Biochemist: The target is an HNH nuclease domain-containing protein from Actinomycetota.

Target sequence: MEATQRATPADAPATVVEFARSYNERIVRQRHHQPLFRSAVIHAYERKCAVCRLPFTELLDAAHIKSDAEGGPAKVANGLALCKIHHGAFDANIIGISPDYVVQVRHSVLETFDGPTLQHAIKEMHGERLRQIPQSRSEKPDRDLLAERFETFRQAS

Starting minibinder: MRIRLDEDGRITDEQLEEFIEQALDFVDKNGDFISEEQEEEFHALKDALIESDDPEEVVRKILEFFERLQ

Here is the predicted structure of the unmutated complex.
């Protein structure tokens, strides 16, 4: 059944009327919408870290798989919701994520012995699949972008 | 939700952030009535909103998408 809706203020989201009246004569500006990327990525991961499922958005970042500087697309599929520890580890190539969604830990880090954060948050993730990924097909991490980024991780290992 | 345009006819960054959160919430609440094809259309619009230098046009397209669901 096709739902036909007349675009009136009473039946539409409250913003439609005001937006429509002023839209035609806008001035185009360049914007960088990193907060939008964050909102979309965190939502796609159900507000949980992809690696450990930490569920506190104050401790989550929206990481790029391929950076803007390298031409990474501004799409959710180029994003990972990562807690502060895993975000830092990912950027520093302490961990990598394979195109099959498997976490790998840098070899030298696996040989390091230290306290509970290294052991449980990093080393024990080695060989484990991501614990949280988006359910929607188009939002899942892009496997080709992961493959490219994972090669960087392998070369740094 | 009301979008207040600035003096240049633009949506503020704060309003745009609020808009995307509400759009995501609307899709979550209406997921049972959204086909896989419609869901993918929405995700494409969401990505377009993130990337666009003209977010006001993409907001309009998202609102038209919601109108087609009702």

Structural biologist: Nothing here is measured in a lab; every structure and every effect comes from a computational prediction.

Biochemist: Is the binder variant with M1→G and R10→Y stronger or weaker than its parent, the starting design?

Structural biologist: Far weaker, by prediction. In the binder's loop, R10 sits near the like charge of target R29. Tyrosine instead rests against target R29, Q30 and R31, while G1 only grazes the surface. The binder shifts, gaining contacts with target F19 and Y23 but losing its E21 hydrogen bond to target S39. Neither mutation can be blamed alone.

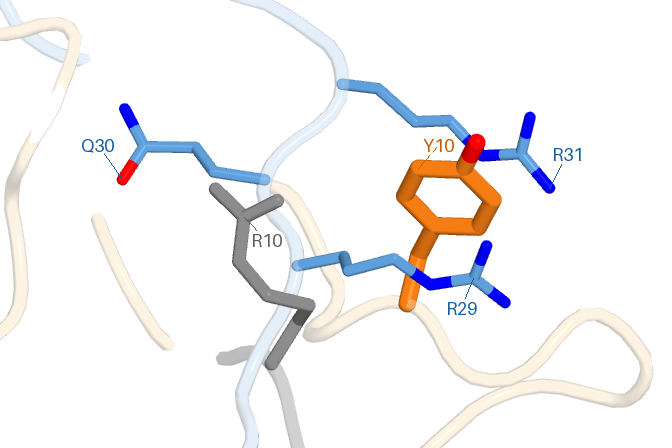
R10→Y near target R29, Q30 and R31, with the old side chain gray, the new one orange and target residues blue. Only one of the repeated predictions is pictured each time, with dashes for its possible hydrogen bonds; the text follows the consensus of the predictions, so the two can differ.

Biochemist: Should P55→W bind worse than the parent?

Structural biologist: Yes, it is expected to be far worse. The proline in helix 3 has no stable contact. Tryptophan reaches target H32, but the binder moves, so accommodating the ring may disturb the fit.

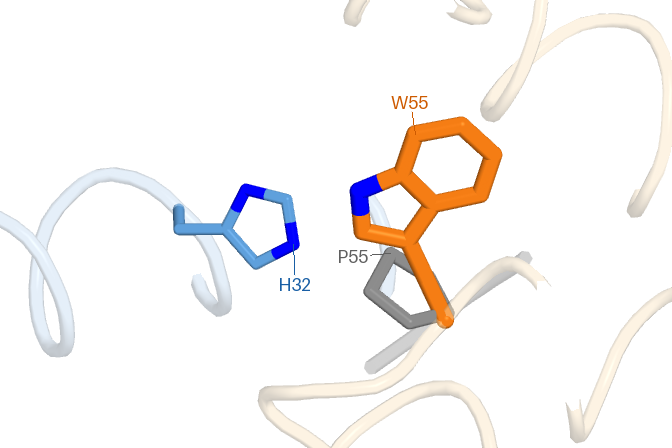
P55→W beside target H32.

Biochemist: Give a verdict on R10→L: tighter, looser or the same?

Structural biologist: Much looser in the prediction, with no reliable placement of the binder. Both replacements of R10 remove a like charge near target R29, yet both variants suffer, so that repulsion is probably not the limiting problem.

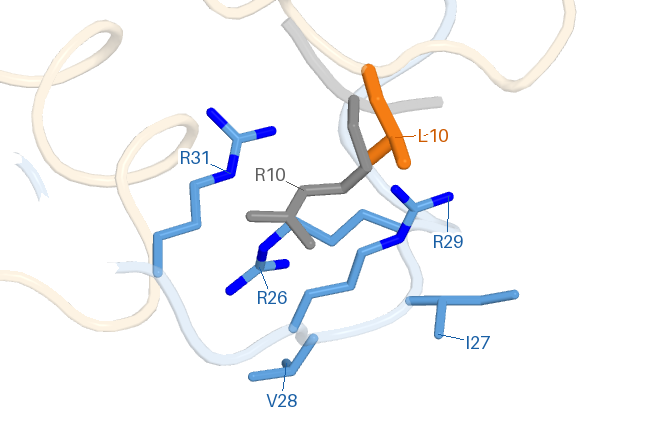
R10→L overlaid on the parent's pose, near target R26, R29 and R31.

Biochemist: Rate T12→F with E36→F for affinity: positive, negative or null?

Structural biologist: Strongly negative, as modelled. The binder's loop residue T12 has no lasting contact, and its E36 in helix 2 just brushes target R137. With both phenylalanines, no convincing complex forms, so contacts cannot say why.

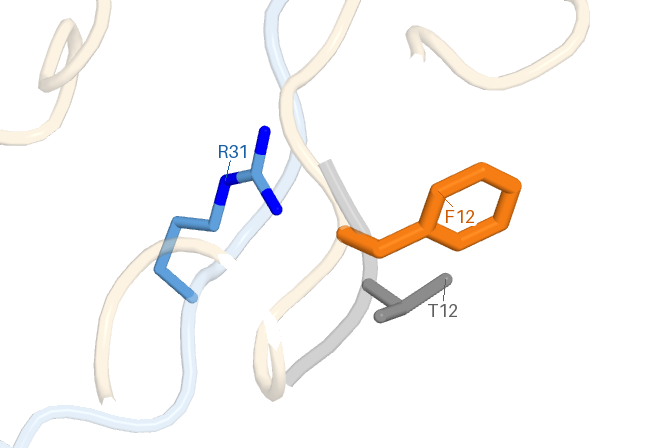
T12→F near target R31.

Biochemist: Is E40→Q stronger or weaker?

Structural biologist: Predicted weaker. E40 in helix 2 hydrogen-bonds to target S136 and S138. Glutamine keeps neither bond and the binder shifts, suggesting that these serines prefer a charged acceptor.

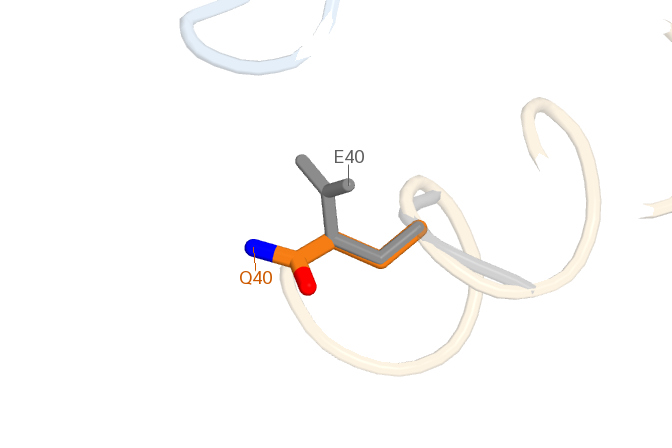
E40→Q, with no target residue close enough to draw.

Biochemist: Should we expect worse binding from I3→A with E21→R?

Structural biologist: Yes, the prediction is far worse. I3, in the loop, has no steady partner, whereas E21 in helix 1 hydrogen-bonds to target S39. Reversing that charge could be costly, but the variant cannot be placed reliably and the mutations aren't separated.

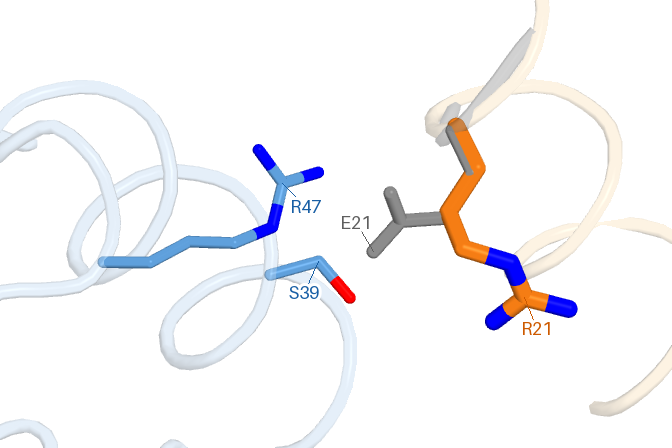
E21→R overlaid on the parent's pose, near target S39 and R47.

Biochemist: Tighter, looser or the same for V59→F?

Structural biologist: Far looser, as computed. Valine in helix 3 doesn't engage the target; phenylalanine lies against target F19, A20 and Y23. The binder repositions and adds loop contacts, but its E21 loses the hydrogen bond to target S39, and its D47 the bond to the target V76 backbone. The new packing seems a poor trade.

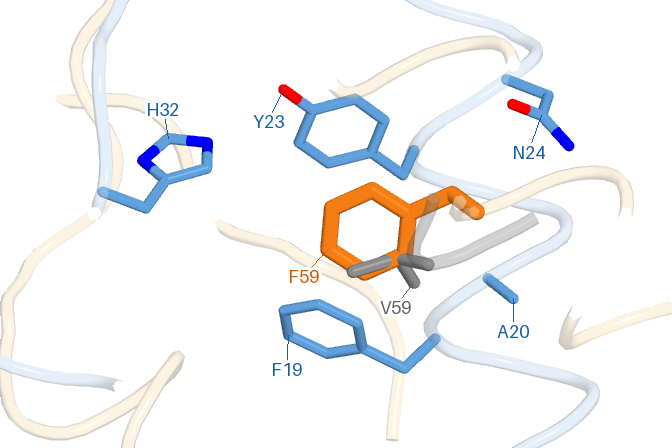
V59→F near target F19, A20 and Y23.

Biochemist: How do you rate I50→E with L69→I?

Structural biologist: Strongly negative for predicted affinity, with no dependable pose. I50 in helix 2 nestles against target L36, F37 and A74, while L69 in helix 3 has no regular contact. Putting a charge in that hydrophobic patch is the likelier culprit, though it isn't tested alone.

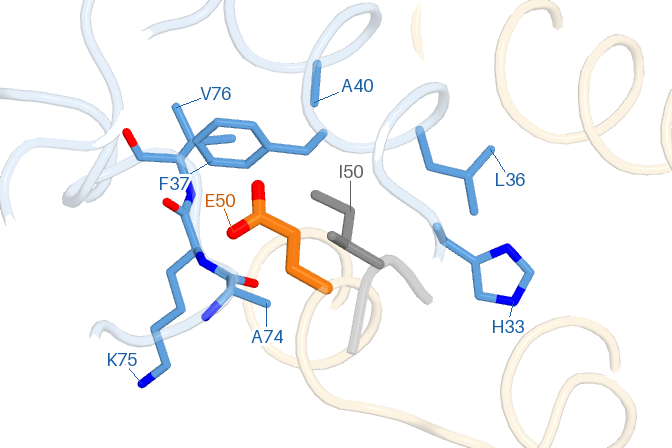
I50→E overlaid on the parent's pose, near target L36, F37 and A74.

Biochemist: Is L24→I with D28→G a stronger or weaker binder?

Structural biologist: Weaker, by prediction. Both helix 1 residues lean on target H43. Isoleucine preserves its contact, but glycine gives up the aspartate's packing and hydrogen bond, and may loosen the helix. In the shifted pose, a new backbone hydrogen bond between binder D53 and target R29 apparently doesn't compensate.

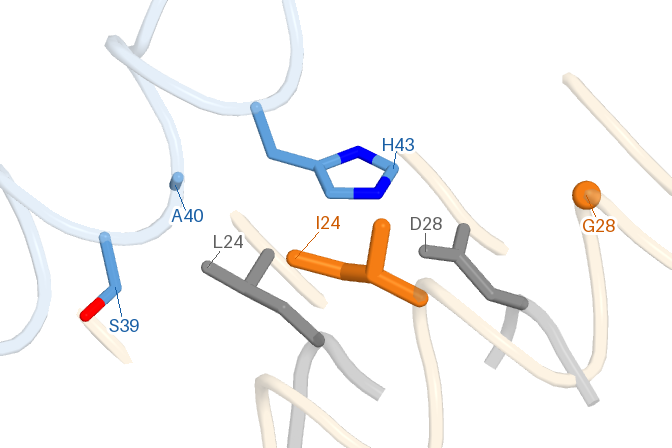
L24→I and D28→G near target S39, A40 and H43.

Biochemist: Should E51→A bind worse than the parent?

Structural biologist: No, it is predicted to bind better, and it becomes the parent. Either side chain at this helix 2 position only skims target A74. The pose changes, but the contacts don't explain the gain.

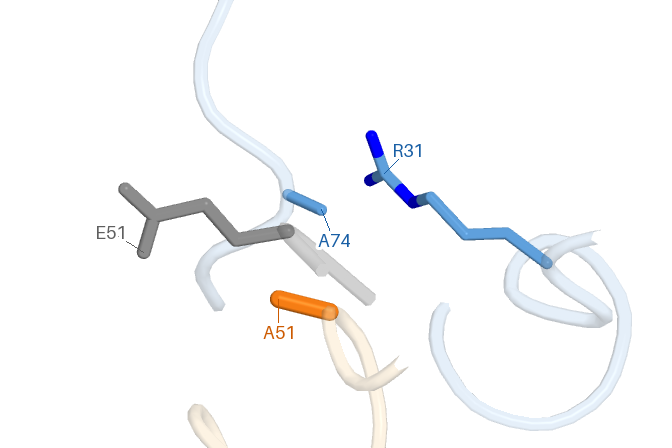
E51→A near target R31 and A74.

Biochemist: What is the verdict on E17→Q with F65→L?

Structural biologist: Tighter, as modelled, so both join E51→A in the parent. Q17 in helix 1 keeps the packing against target P35 and adds a hydrogen bond to target S39; its amide can donate as well as accept. Position 65 in helix 3 stays out of contact. As the binder adjusts, its L16 meets target H32 and its D28 forms a salt bridge with target R47. Either mutation could be responsible.

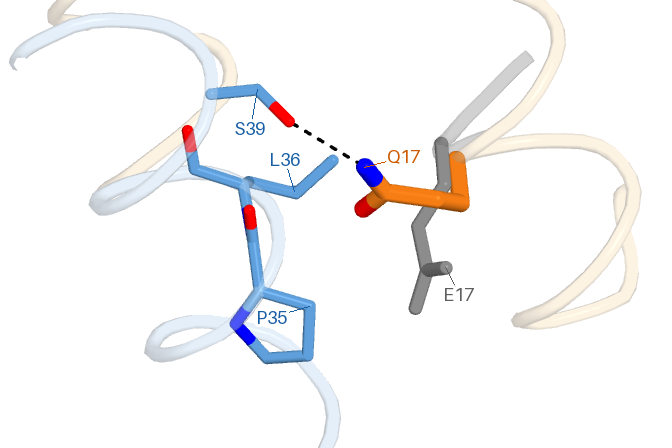
E17→Q near target P35, L36 and S39.

Biochemist: Is D28→K positive, negative or null?

Structural biologist: Strongly negative in the prediction. Lysine still touches target H43 but loses the hydrogen bond to it and the salt bridge to target R47, which probably repels it. Despite some new contacts, the displaced binder also loses the bonds from its E40 to target S136 and S138.

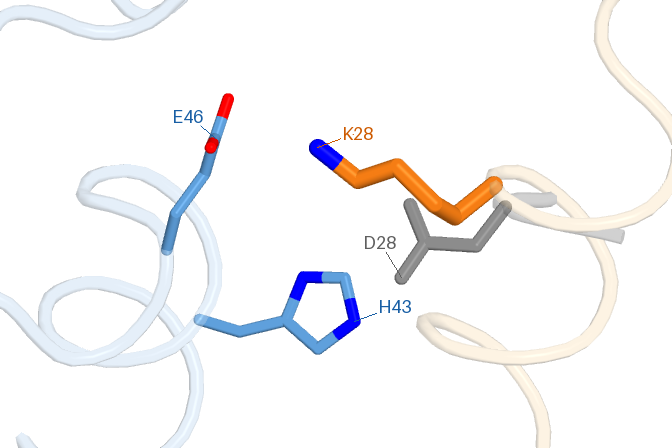
D28→K near target H43 and E46.

Biochemist: Stronger or weaker with the binder's H43→R and A51→Y?

Structural biologist: Predicted much weaker, without a trustworthy pose. Binder H43 in helix 2 packs against and hydrogen-bonds to target E139, while A51 grazes target H33 and A74. Either larger side chain might crowd the interface.

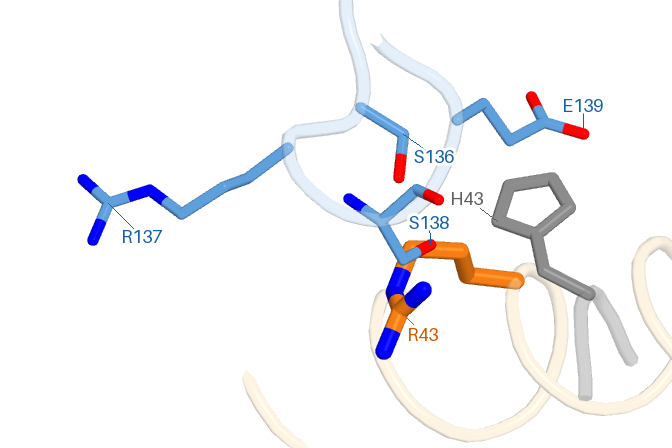
Binder H43→R overlaid on the parent's pose, near target S136, S138 and E139.

Biochemist: Should I20→L with E21→L bind worse?

Structural biologist: No, it is expected to bind about the same, so the parent stays. In helix 1, L20 meets target L36 as isoleucine does, while L21 cannot keep the hydrogen bond to target S39. The binder shifts, shedding some packing and the salt bridge to target R47. These contacts don't explain why it holds level.

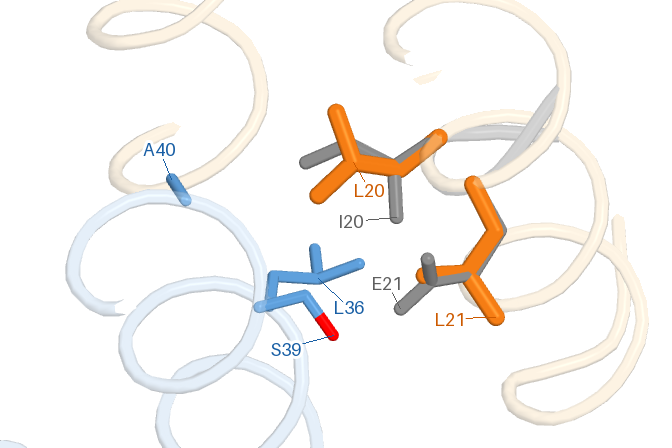
I20→L and E21→L near target L36, S39 and A40.

Biochemist: Tighter, looser or the same for I20→L with K46→R?

Structural biologist: Tighter, by prediction, and this is the new parent. L20 again rests on target L36. In helix 2, R46 retains lysine's contact with target A40 and salt bridge to target E139, and adds packing against target V76 and E139. Arginine's broad, flat tip plausibly fills the site better, although L20 may contribute.

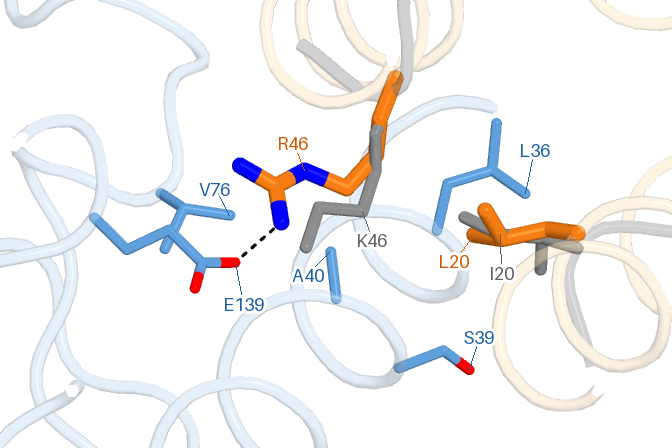
K46→R and I20→L near target L36, A40, V76 and E139.

Biochemist: Rate A44→E with D53→S for affinity.

Structural biologist: Null, most likely, going by the prediction, and neither is kept. Position 44 in helix 2 has no firm contact either way. In the loop, D53 brushes target R29 and H33; serine settles against R29 without evident benefit.

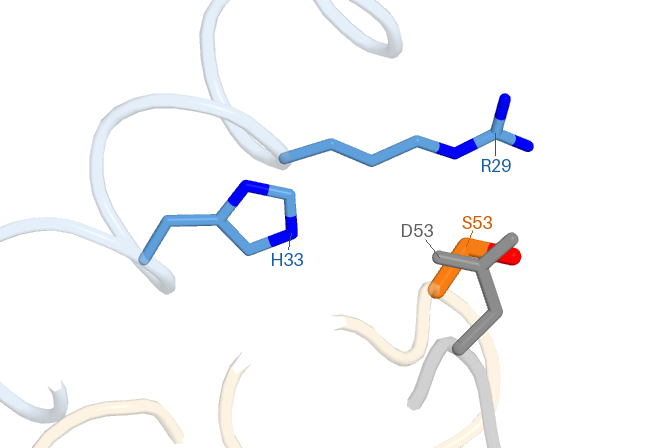
D53→S near target R29 and H33.

Biochemist: Is R2→H with L5→F stronger or weaker?

Structural biologist: Neither; it is modelled about on par with the parent, which stays. These loop positions don't engage the target before or after, which may explain the tolerance.

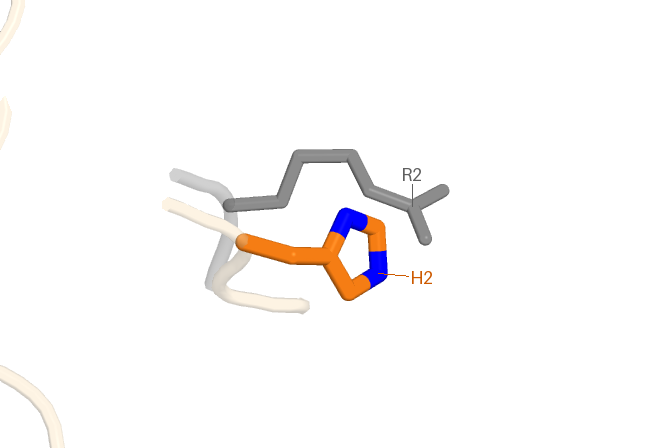
R2→H, with no target residue close enough to draw.

Biochemist: Should L20→W bind worse than the parent?

Structural biologist: Yes, far worse, as computed. Tryptophan keeps the contact with target L36, reaches target A40 and hydrogen-bonds to target S39. But the binder moves and its Q17 loses the bond to that serine, suggesting the ring is too bulky here.

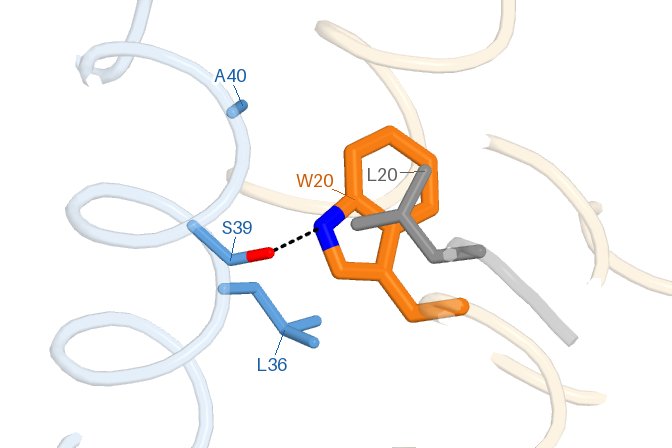
L20→W near target L36, S39 and A40.

Biochemist: What is the verdict on A51→S with D53→E?

Structural biologist: About the same predicted binding, so the parent stands. S51 skims target H33 and A74 just as alanine does, and E53 keeps only a glancing contact with target R29. Such conservative changes at the rim seem to matter little.

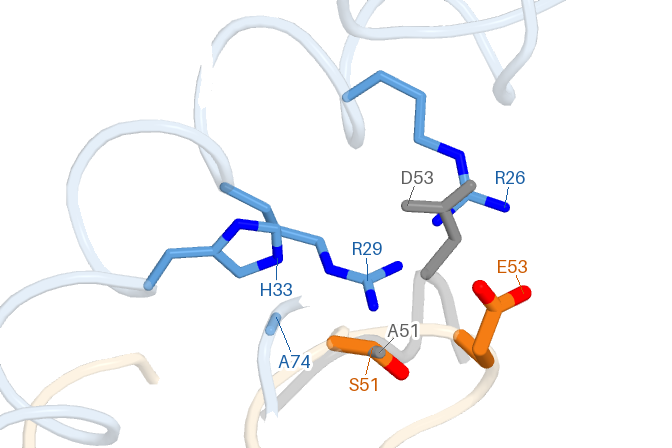
A51→S and D53→E near target R29, H33 and A74.

Biochemist: Which design comes out best overall?

Structural biologist: The one carrying E17→Q, I20→L, K46→R, E51→A and F65→L. It is predicted to bind far better than the start, with a confidently modelled interface.

Final sequence: MRIRLDEDGRITDEQLQEFLEQALDFVDKNGDFISEEQEEEFHALRDALIASDDPEEVVRKILELFERLQ

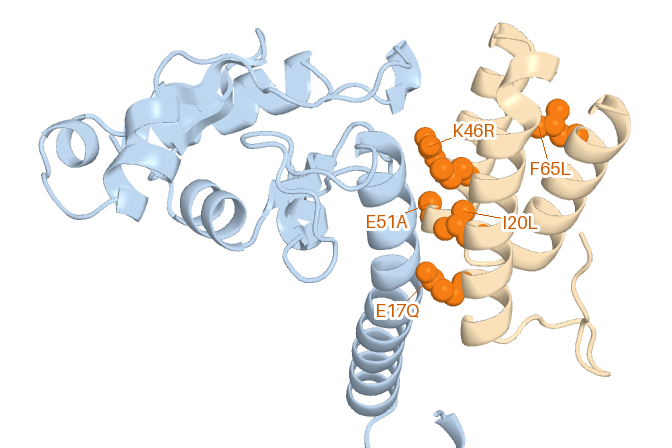
The final complex, with the target pale blue, the binder pale orange and side chains that differ from the start as orange spheres.

Biochemist: What does this target want from a binder?

Structural biologist: The predictions favor two helices combining modest hydrophobic side chains with well-placed polar ones. On helix 1, that means L16 and L20 against target L36, L24 against target H43, Q17 bonding to target S39, and an aspartate at 28 bonding to target H43.

On helix 2, they favor a glutamate at 40 and a histidine at 43 for target S136 and S138, and an arginine at 46 spanning target A40, V76 and E139. Binder D47 bonds to the target V76 backbone, and the hydrophobic I50 covers target L36, F37 and A74. Binder I50 and S52 also make backbone hydrogen bonds with target H33, and position 51 seems best kept small.

The predictions argue against removing the acids at binder positions 28 and 40, replacing R10 with a hydrophobic residue and, probably, putting a charge at 50. They also disfavor large aromatics at 20, 55 and 59, where each gains contacts but displaces the binder. A new contact appears worthwhile only if it suits the rest of the interface.